Mutating a helical minibinder against a Nitrobacteraceae tetratricopeptide repeat protein

The target is a tetratricopeptide repeat protein from Nitrobacteraceae, possibly just one domain of it. The site is a helical surface where several arginines lie alongside exposed leucines and alanines.

Target sequence: MRRYLLPRPSAVVTAIVLVAAATGSASAQSLNQGVSALNRQDFQRASRIFIPLAEHGNASAQAYLGYLFQTGRGVPQNLTEAAMWYRRAAEQGDSLAQYSLGLLYDRGQGVPRDIVEAGKWLNLATAAAPPAARDARQRIRDAVNGKMSRGELAQARLRALEWAPTREH

Starting binder, 68 residues: MTEEERKQLEKDLKVAEKAYALAVKKYEEAIEKAKEGTEEAKEELKAAENALLETGEDLGDSKEDLAQ

In silico complex, binder last:
Amino acid sequence: MRRYLLPRPSAVVTAIVLVAAATGSASAQSLNQGVSALNRQDFQRASRIFIPLAEHGNASAQAYLGYLFQTGRGVPQNLTEAAMWYRRAAEQGDSLAQYSLGLLYDRGQGVPRDIVEAGKWLNLATAAAPPAARDARQRIRDAVNGKMSRGELAQARLRALEWAPTREH
Amino acid sequence: MTEEERKQLEKDLKVAEKAYALAVKKYEEAIEKAKEGTEEAKEELKAAENALLETGEDLGDSKEDLAQ
């Protein structure tokens, strides 16, 4: 037997507002659940939570999903997929993804090796690093910078200075 | 040095000059934004100061390379 809901005009407006608020709250809740699963090393659950969030443009979920593909935890390892997810998050300004993408470019993992792109992304990641991670990221950036010619170093810095974040939504 | 090497060094100098000019612009913008007093603006000012120092050093190095 079909159930028909015949909403009053105010109930329809209320339902639309509640759905929007619940969707936003559910998205924040889902990200936290994914991080909790990750911290418990429940990588299959983490990937199942992060995939829809990442597809809908959540930068943190994209960075975490890139990590799962890079390490083959919860999903089969795929460095090309990892680089693609890290890039989406990095273009939104996620500093962990910028750091990880820079290392992939330095090593030619999932993307062709490109030391200037590595330098660009590591410069951005260090500038955006939380205080606790800044020293470690700076040490890695400086090691990669040491591989570059003076021209390559200047080009990487120019590319980083020209870059601006682009939000997905 | 060869003519090819000189051309590459001149290209590198142009890149370094452009990066330094952009770092100066971002530093001036960050100083103005820092009047807001937010933690975000303070972190942006710190990043802009670092970029200014690094690009200035690159520019100096590029000029030395051409002066050979």
């Amino acid at each position: 037997m079909r159930r028909y809901l015949l909403p009053r005009p105010s109930a329809v407006v209320t339902a639309i507002v509640l759905v929007a608020a619940a969707t936003g709250s559910a998205s924040a809740q889902s990200l936290n659940q994914g991080v909790s699963a990750l911290n418990r090393q429940d990588f299959q659950r983490a990937s199942r939570i992060f995939i829809p969030l990442a597809e809908h443009g959540n930068a943190s979920a994209q960075a975490y999903l890139g990590y799962l593909f890079q390490t083959g935890r919860g999903v089969p390892q795929n460095l090309t997929e990892a680089a693609m997810w890290y890039r989406r998050a990095a273009e939104q300004g996620d500093s962990l993804a910028q750091y990880s993408l820079g290392l992939l470019y330095d090593r030619g993992q999932g993307v062709p090796r490109d030391i200037v792109e590595a330098g660009k992304w590591l410069n951005l990641a260090t500038a955006a690093a939380p205080p606790a991670a800044r020293d470690a990221r700076q040490r890695i950036r400086d090691a990669v910078n040491g591989k570059m010619s003076r021209g390559e170093l200047a080009q990487a810095r120019l590319r980083a200075l020209e870059w601006a974040p682009t939000r997905e939504h | 040095m060869t003519e090819e090497e000189r051309k590459q060094l001149e290209k590198d100098l142009k890149v370094a000059e452009k990066a330094y000019a952009l770092a100066v612009k971002k530093y001036e913008e960050a100083i103005e934004k820092a009047k807001e007093g937010t933690e975000e603006a303070k972190e942006e000012l710190k990043a802009a100061e670092n970029a200014l120092l690094e690009t200035g050093e690159d520019l100096g190095d590029s000029k030395e390379d051409l002066a050979q």

The structures are all predicted, and every effect on binding is a computed judgment of the modelled interface, not a measurement. The binder meets the site with two helices, and each round mutates the current lead, meaning the best design so far.

Round 1 is Leu22→Glu. This leucine, on the binder's first helix, lies against the target's Leu161 and Glu162. The variant ranks far worse than the starting design, and no reliable bound arrangement emerges. A likely reason is that glutamate removes a hydrophobic partner for Leu161 while putting negative charge next to Glu162.

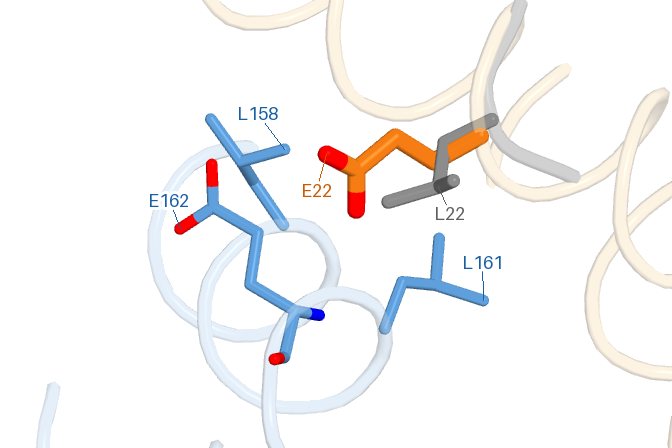
Leu22→Glu overlaid on the earlier pose near target Leu158, Leu161 and Glu162, with the old side chain gray, the new one orange and target residues blue. Each close-up shows one of several predicted models, with close polar atoms joined by dashes; the text counts only contacts that most of the models share.

Round 2 combines Val15→Gln + Leu22→Gln + Asp58→Gln. Val15 sits against target Ala154, Gln155 and Leu158, Leu22 covers Leu161 and Glu162, and Asp58, on the second helix, forms a salt bridge with target Arg157. The set is predicted to weaken binding greatly, and the binder's placement becomes uncertain. Giving up nonpolar surface and a charge pair together could explain that, though the blame can't be divided.

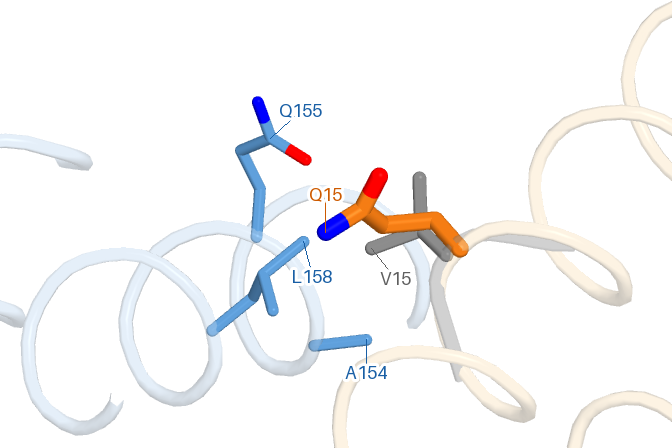
Val15→Gln overlaid on the earlier pose, with target Ala154, Gln155 and Leu158.

Round 3 tries Ala23→Met, where the alanine only grazes target Leu161. This ranks much worse, with no dependable model of the complex. My inference is that the space beside Leu161 fits a methyl group but not a long side chain, even a hydrophobic one.

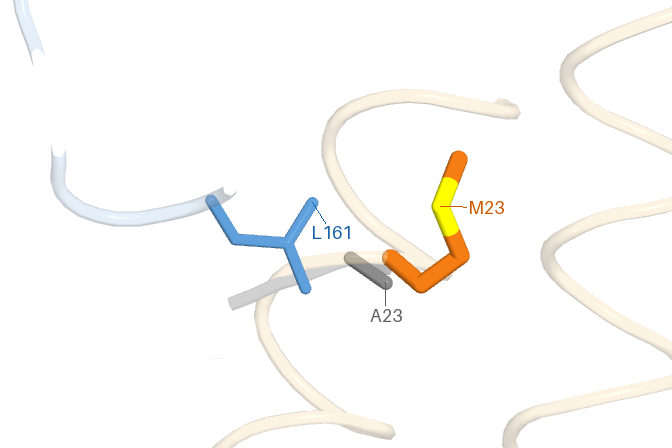
Ala23→Met beside target Leu161.

Round 4 is Tyr20→His, at a first-helix position with no consistent target contact. The prediction is for much stronger binding, and this becomes the current lead. Histidine makes no lasting contact either, so the contacts don't explain the gain. An indirect effect on how the binder's helices sit together is possible.

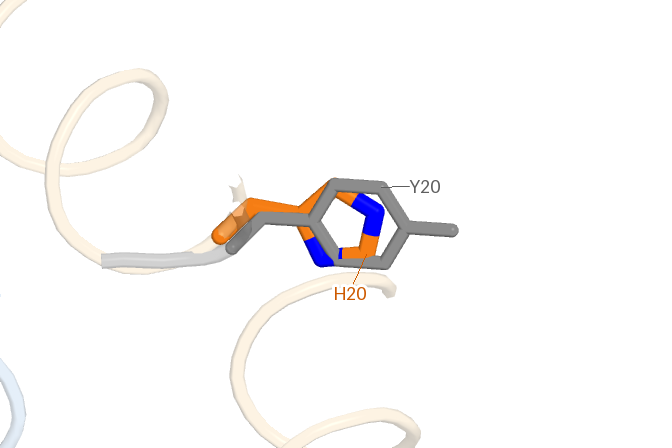
Tyr20→His, with no target residue close enough to draw.

Round 5 makes Ile31→Lys, replacing a residue that also stays clear of the target. The variant ranks better, so Lys31 is carried forward with His20. The lysine stays off the interface too. If the position is exposed, a charged, helix-friendly residue may suit it better than a greasy, branched one.

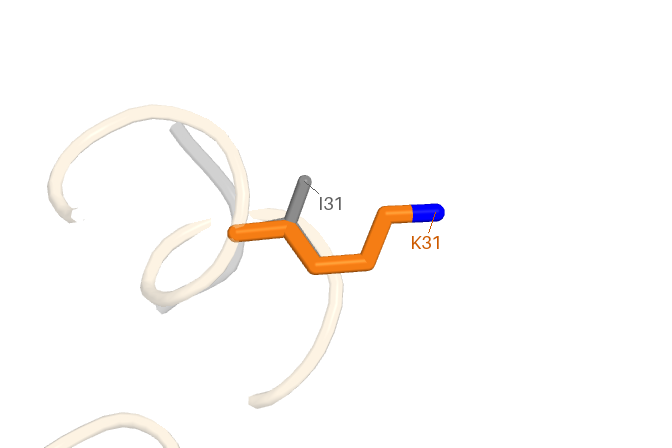
Ile31→Lys, with no target residue in drawing range.

Round 6 brings Val24→Lys + Glu28→Lys + Asp61→Asn. Val24 and Glu28 have no regular target partners, while Asp61 rests on target Arg150 and pairs with its charge. Together they are predicted to strengthen binding, and all three join the current lead. Neither lysine engages the target, and Asn61 still leans on Arg150 without the salt bridge. That bridge looks dispensable here, perhaps because the binder's Asp65 also pairs with Arg150, but no single mutation can take the credit.

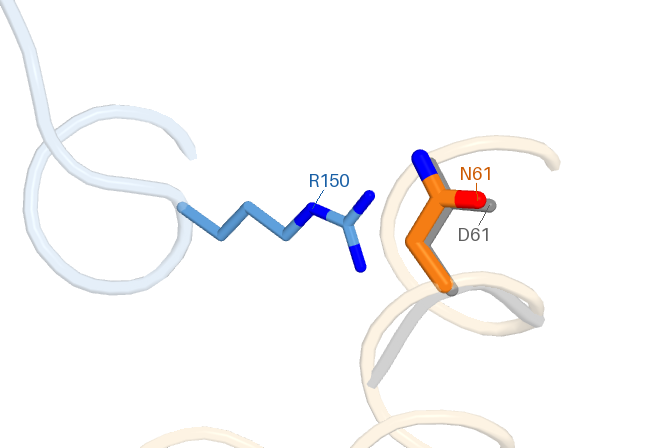
Asp61→Asn next to target Arg150.

Round 7 is Lys18→Glu + Glu54→Arg + Thr55→Asn. Lys18 touches target Leu158 and forms a salt bridge with Glu162. Glu54 bridges to target Arg141 and Arg157, and Thr55 lies against Arg157. The result ranks far below the current lead.

Glu18 keeps the Leu158 contact but now sits near the like-charged Glu162. Arg54 is close to the positive Arg141 and Arg157, although it touches Arg157 and makes a backbone hydrogen bond with it. Asn55 stays on Arg157. Elsewhere, the binder's Val15 loses Leu158 and Asp58 no longer lies against Arg157. Turning attraction into repulsion on both helices is the likeliest cause.

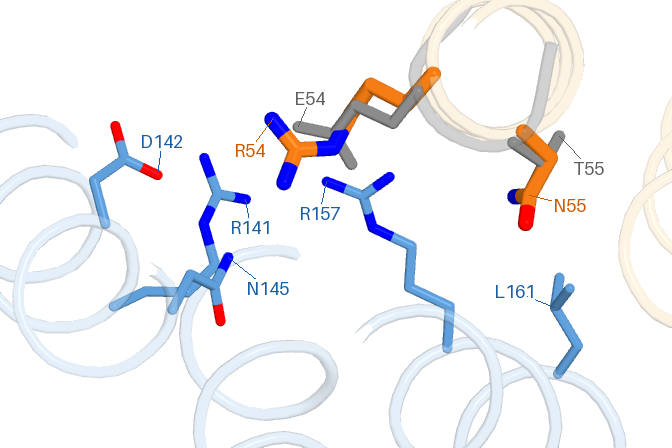
Glu54→Arg and Thr55→Asn, with target residues including Arg141, Arg157 and Leu161.

Round 8 tests Ala16→Tyr + Thr55→Gln + Asp65→Gln. Ala16 just brushes target Ala154, Thr55 contacts Arg157, and Asp65 has its salt bridge with Arg150. Predicted binding falls sharply, and the binder has no trustworthy position on the target. Tyrosine may be too bulky beside Ala154, and Gln65 leaves Arg150 without either of its original acidic partners. The change at 55 could contribute as well.

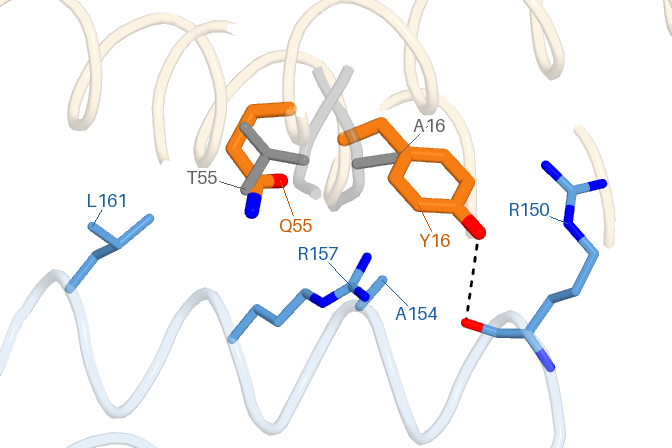
Ala16→Tyr and Thr55→Gln, with target Arg150, Ala154, Arg157 and Leu161.

Round 9 is Val15→Leu, enlarging the side chain that meets target Ala154, Gln155 and Leu158. It ranks about level with the current lead, so valine stays. Leu15 contacts target Gly151 instead. The binder's Asp12 picks up Arg150 and Asp58 picks up Leu153, while Lys18 loses its salt bridge with Glu162. The interface seems to adjust to the longer side chain, with gains and losses roughly cancelling.

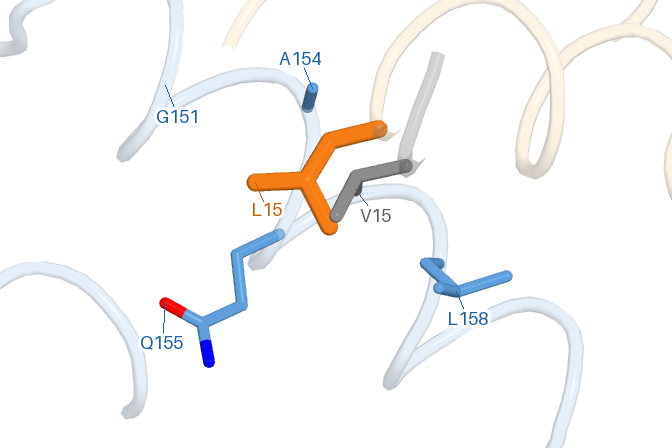
Val15→Leu among target Gly151, Ala154, Gln155 and Leu158.

In round 10, Glu10→Lys reverses a first-helix charge that has no steady target partner. Predicted binding is essentially unchanged, and the mutation isn't kept. Lys10 finds no partner either, which probably explains why its charge matters so little.

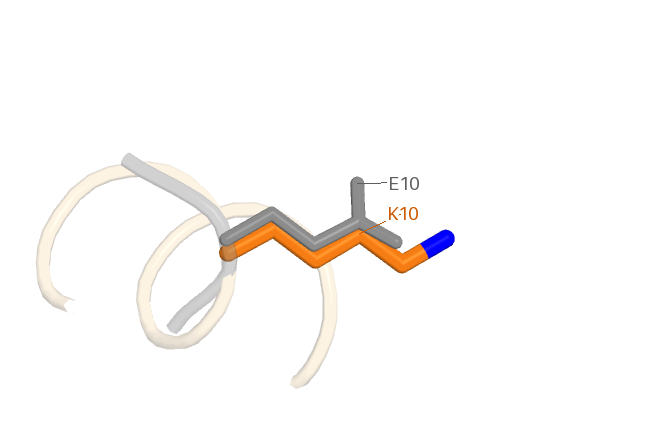
Glu10→Lys, with no target residue near enough to show.

Round 11 tries Asp12→His, where the aspartate sits against target Gly151. This one ranks worse. Histidine still touches Gly151, so no lost contact accounts for the drop. A small acid may simply suit a spot near target Arg150 better than a bulkier, mostly neutral ring.

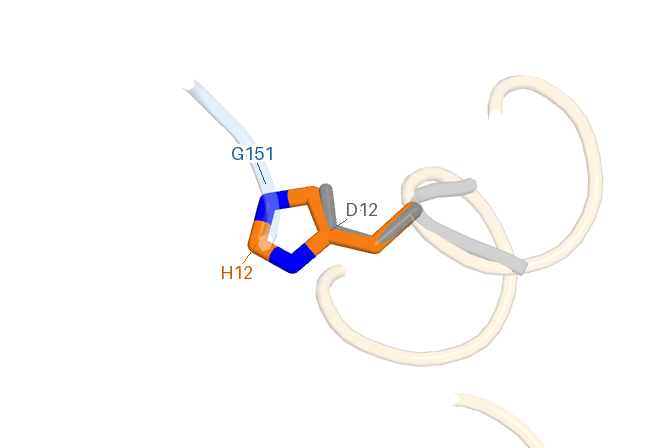
Asp12→His beside target Gly151.

Round 12 is Leu22→Val + Glu43→Ala + Glu54→Ser. Leu22 spans target Leu161 and Glu162, Glu43 forms a salt bridge with Arg134, and Glu54 pairs with Arg141 and Arg157. The combination is predicted to weaken binding. Val22 reaches only Leu161, Ala43 loses hold of the target, and Ser54 touches Arg157 without any salt bridge. Shorter side chains and lost charge pairing are both plausible causes, and this round can't separate them.

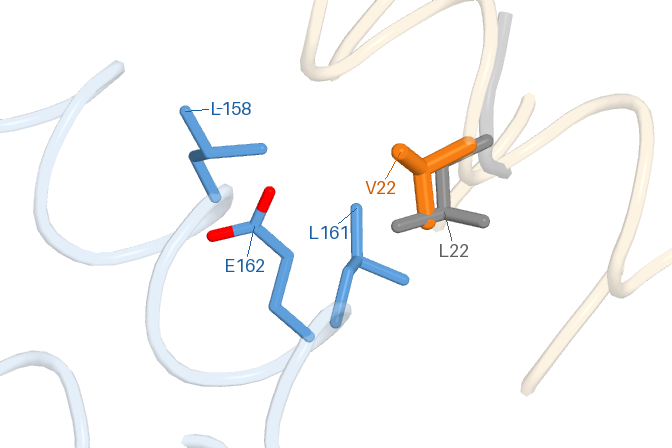
Leu22→Val with target Leu158, Leu161 and Glu162.

Round 13 makes Leu13→Val, on the first helix but outside the contact surface. The ranking hardly moves, and Leu13 is retained. Valine is likewise out of contact, and the binder appears to tolerate the smaller side chain.

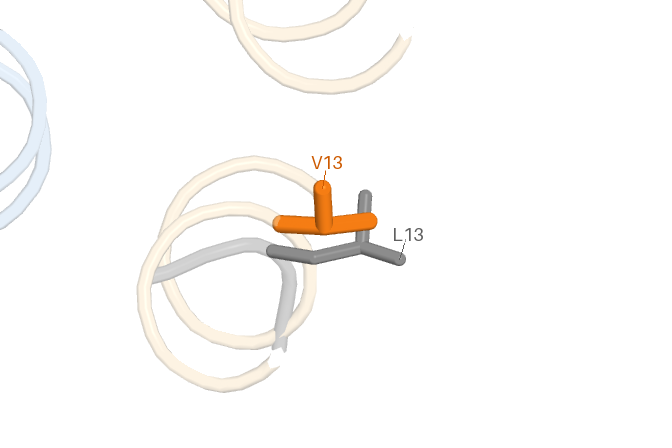
Leu13→Val, with no target residue close enough to appear.

Round 14 combines Asp12→Asn + Glu54→Phe + Asp65→Asn. The original acids meet target Gly151, the Arg141 and Arg157 pair, and Arg150, respectively. The variant ranks far worse, and the prediction can't settle on how it docks. Stripping this much negative charge from a surface facing arginines is the probable reason. Asparagine keeps aspartate's size but can't form a salt bridge, and phenylalanine adds bulk without charge.

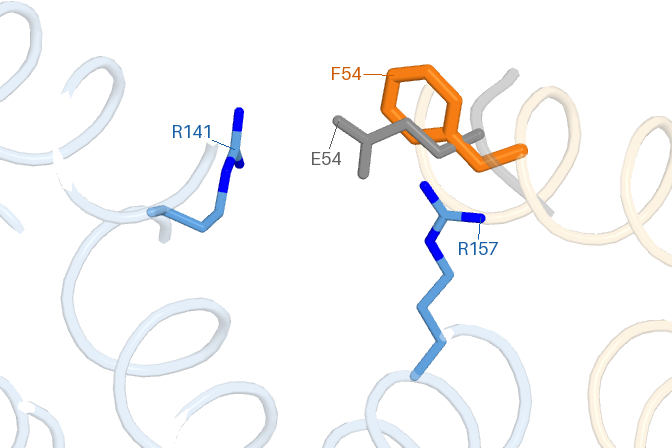
Glu54→Phe near target Arg141 and Arg157.

Round 15 is Glu40→Lys, at a second-helix position with no persistent target contact. It makes no real difference to the ranking and is left behind. Lys40 doesn't engage the target either. Taken with round 10, this suggests that adding positive charge away from the site is no general recipe for improvement.

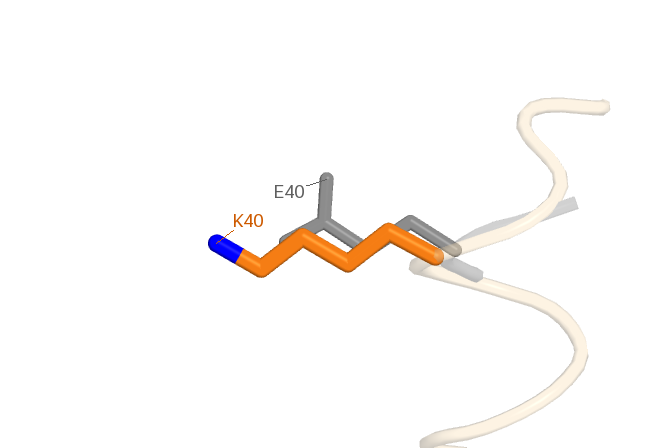
Glu40→Lys, with no target residue within drawing distance.

Round 16 tries Ala19→Ser + Leu22→Val + Ala51→Val. Ala19 lies on target Leu158, Leu22 on Leu161 and Glu162, and Ala51 just skims Leu161. These are predicted to weaken binding severely. Ser19 still meets Leu158, Val22 keeps only Leu161, and Val51 now presses on Leu161. A hydroxyl against a leucine may be unfavorable, and the branched valines may fit poorly or destabilize their helices. Whichever matters most, the firmer contact at 51 doesn't rescue the set.

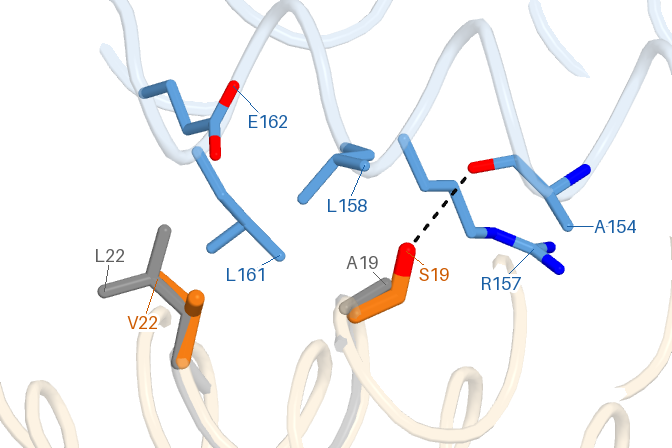
Ala19→Ser and Leu22→Val, with target residues including Leu158, Leu161 and Glu162.

Round 17 is Glu49→Gly, removing a second-helix side chain that has no stable contact with the target. The variant ranks roughly the same, so Glu49 remains. Gly49 is also off the interface. Glycine usually costs helix stability, but any such cost doesn't show in the predicted binding.

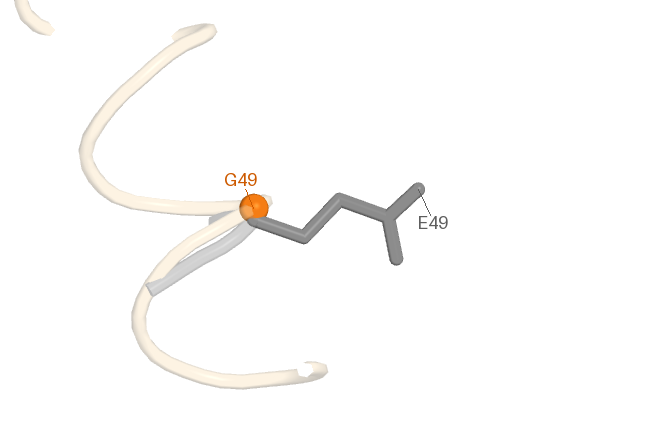
Glu49→Gly, with no target residue near enough to draw.

Round 18 makes Leu45→Tyr, on the second helix and clear of the target. Predicted binding stays about where it was, and the current lead stands. The tyrosine gains no regular target contact, so its larger ring apparently has nothing to offer the interface.

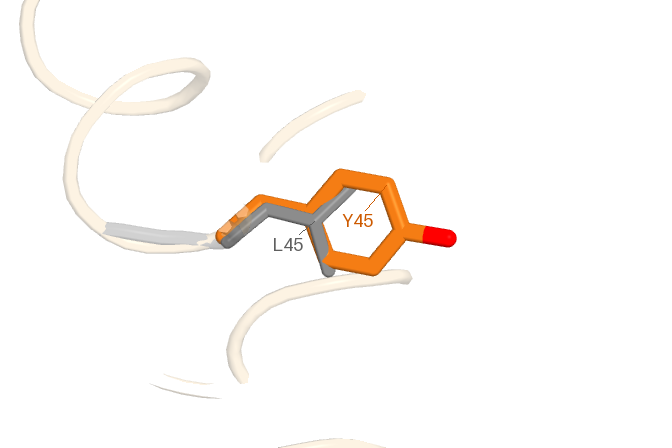
Leu45→Tyr, with no target residue in range to show.

The best design overall is the one from round 6, carrying Tyr20→His + Val24→Lys + Glu28→Lys + Ile31→Lys + Asp61→Asn. It ranks far better than the start, and its interface is predicted with confidence.

Final sequence: MTEEERKQLEKDLKVAEKAHALAKKKYKEAKEKAKEGTEEAKEELKAAENALLETGEDLGNSKEDLAQ

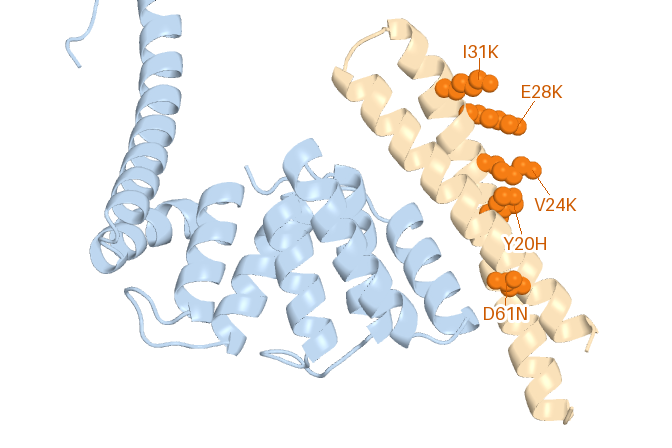
The final complex, with the target pale blue, the binder pale orange and side chains that differ from the start as orange spheres.

So what does this target want? The predictions favor a close-fitting nonpolar strip on the binder's first helix. Val15 and Ala19 cover target Leu158, with Val15 also meeting Ala154 and Gln155, while Leu22, Ala23 and the long side chain of Lys26 surround Leu161. Keep leucine at 22 and a small residue at 23. Position 15 accepts valine or leucine. Alanine is also the safer choice at 16, 19 and 51, though those were only changed in combinations.

Around that strip, the predictions favor complementary charge: Glu43 for target Arg134, Glu54 for Arg141 and Arg157, Asp58 for Arg157, Asp65 for Arg150, and Lys18 for Glu162. The evidence for these pairs comes from grouped mutations, and the pairing at 18 can be lost without a net penalty when other contacts shift. Aspartate is preferred over histidine at 12, and position 61 can be a neutral asparagine. Thr55 on target Arg157 and Ala47 on Ala127 add further contact, while the binder's Lys46 remains near the like-charged Arg134 and is untested.

The things to avoid, going by these predictions, are polar or charged replacements in the nonpolar strip, bulk at the tight alanine positions, and wholesale removal or reversal of the charges facing the arginines. Positions off the interface still deserve attention, since His20 and Lys31 each improve predicted binding with no steady target contact.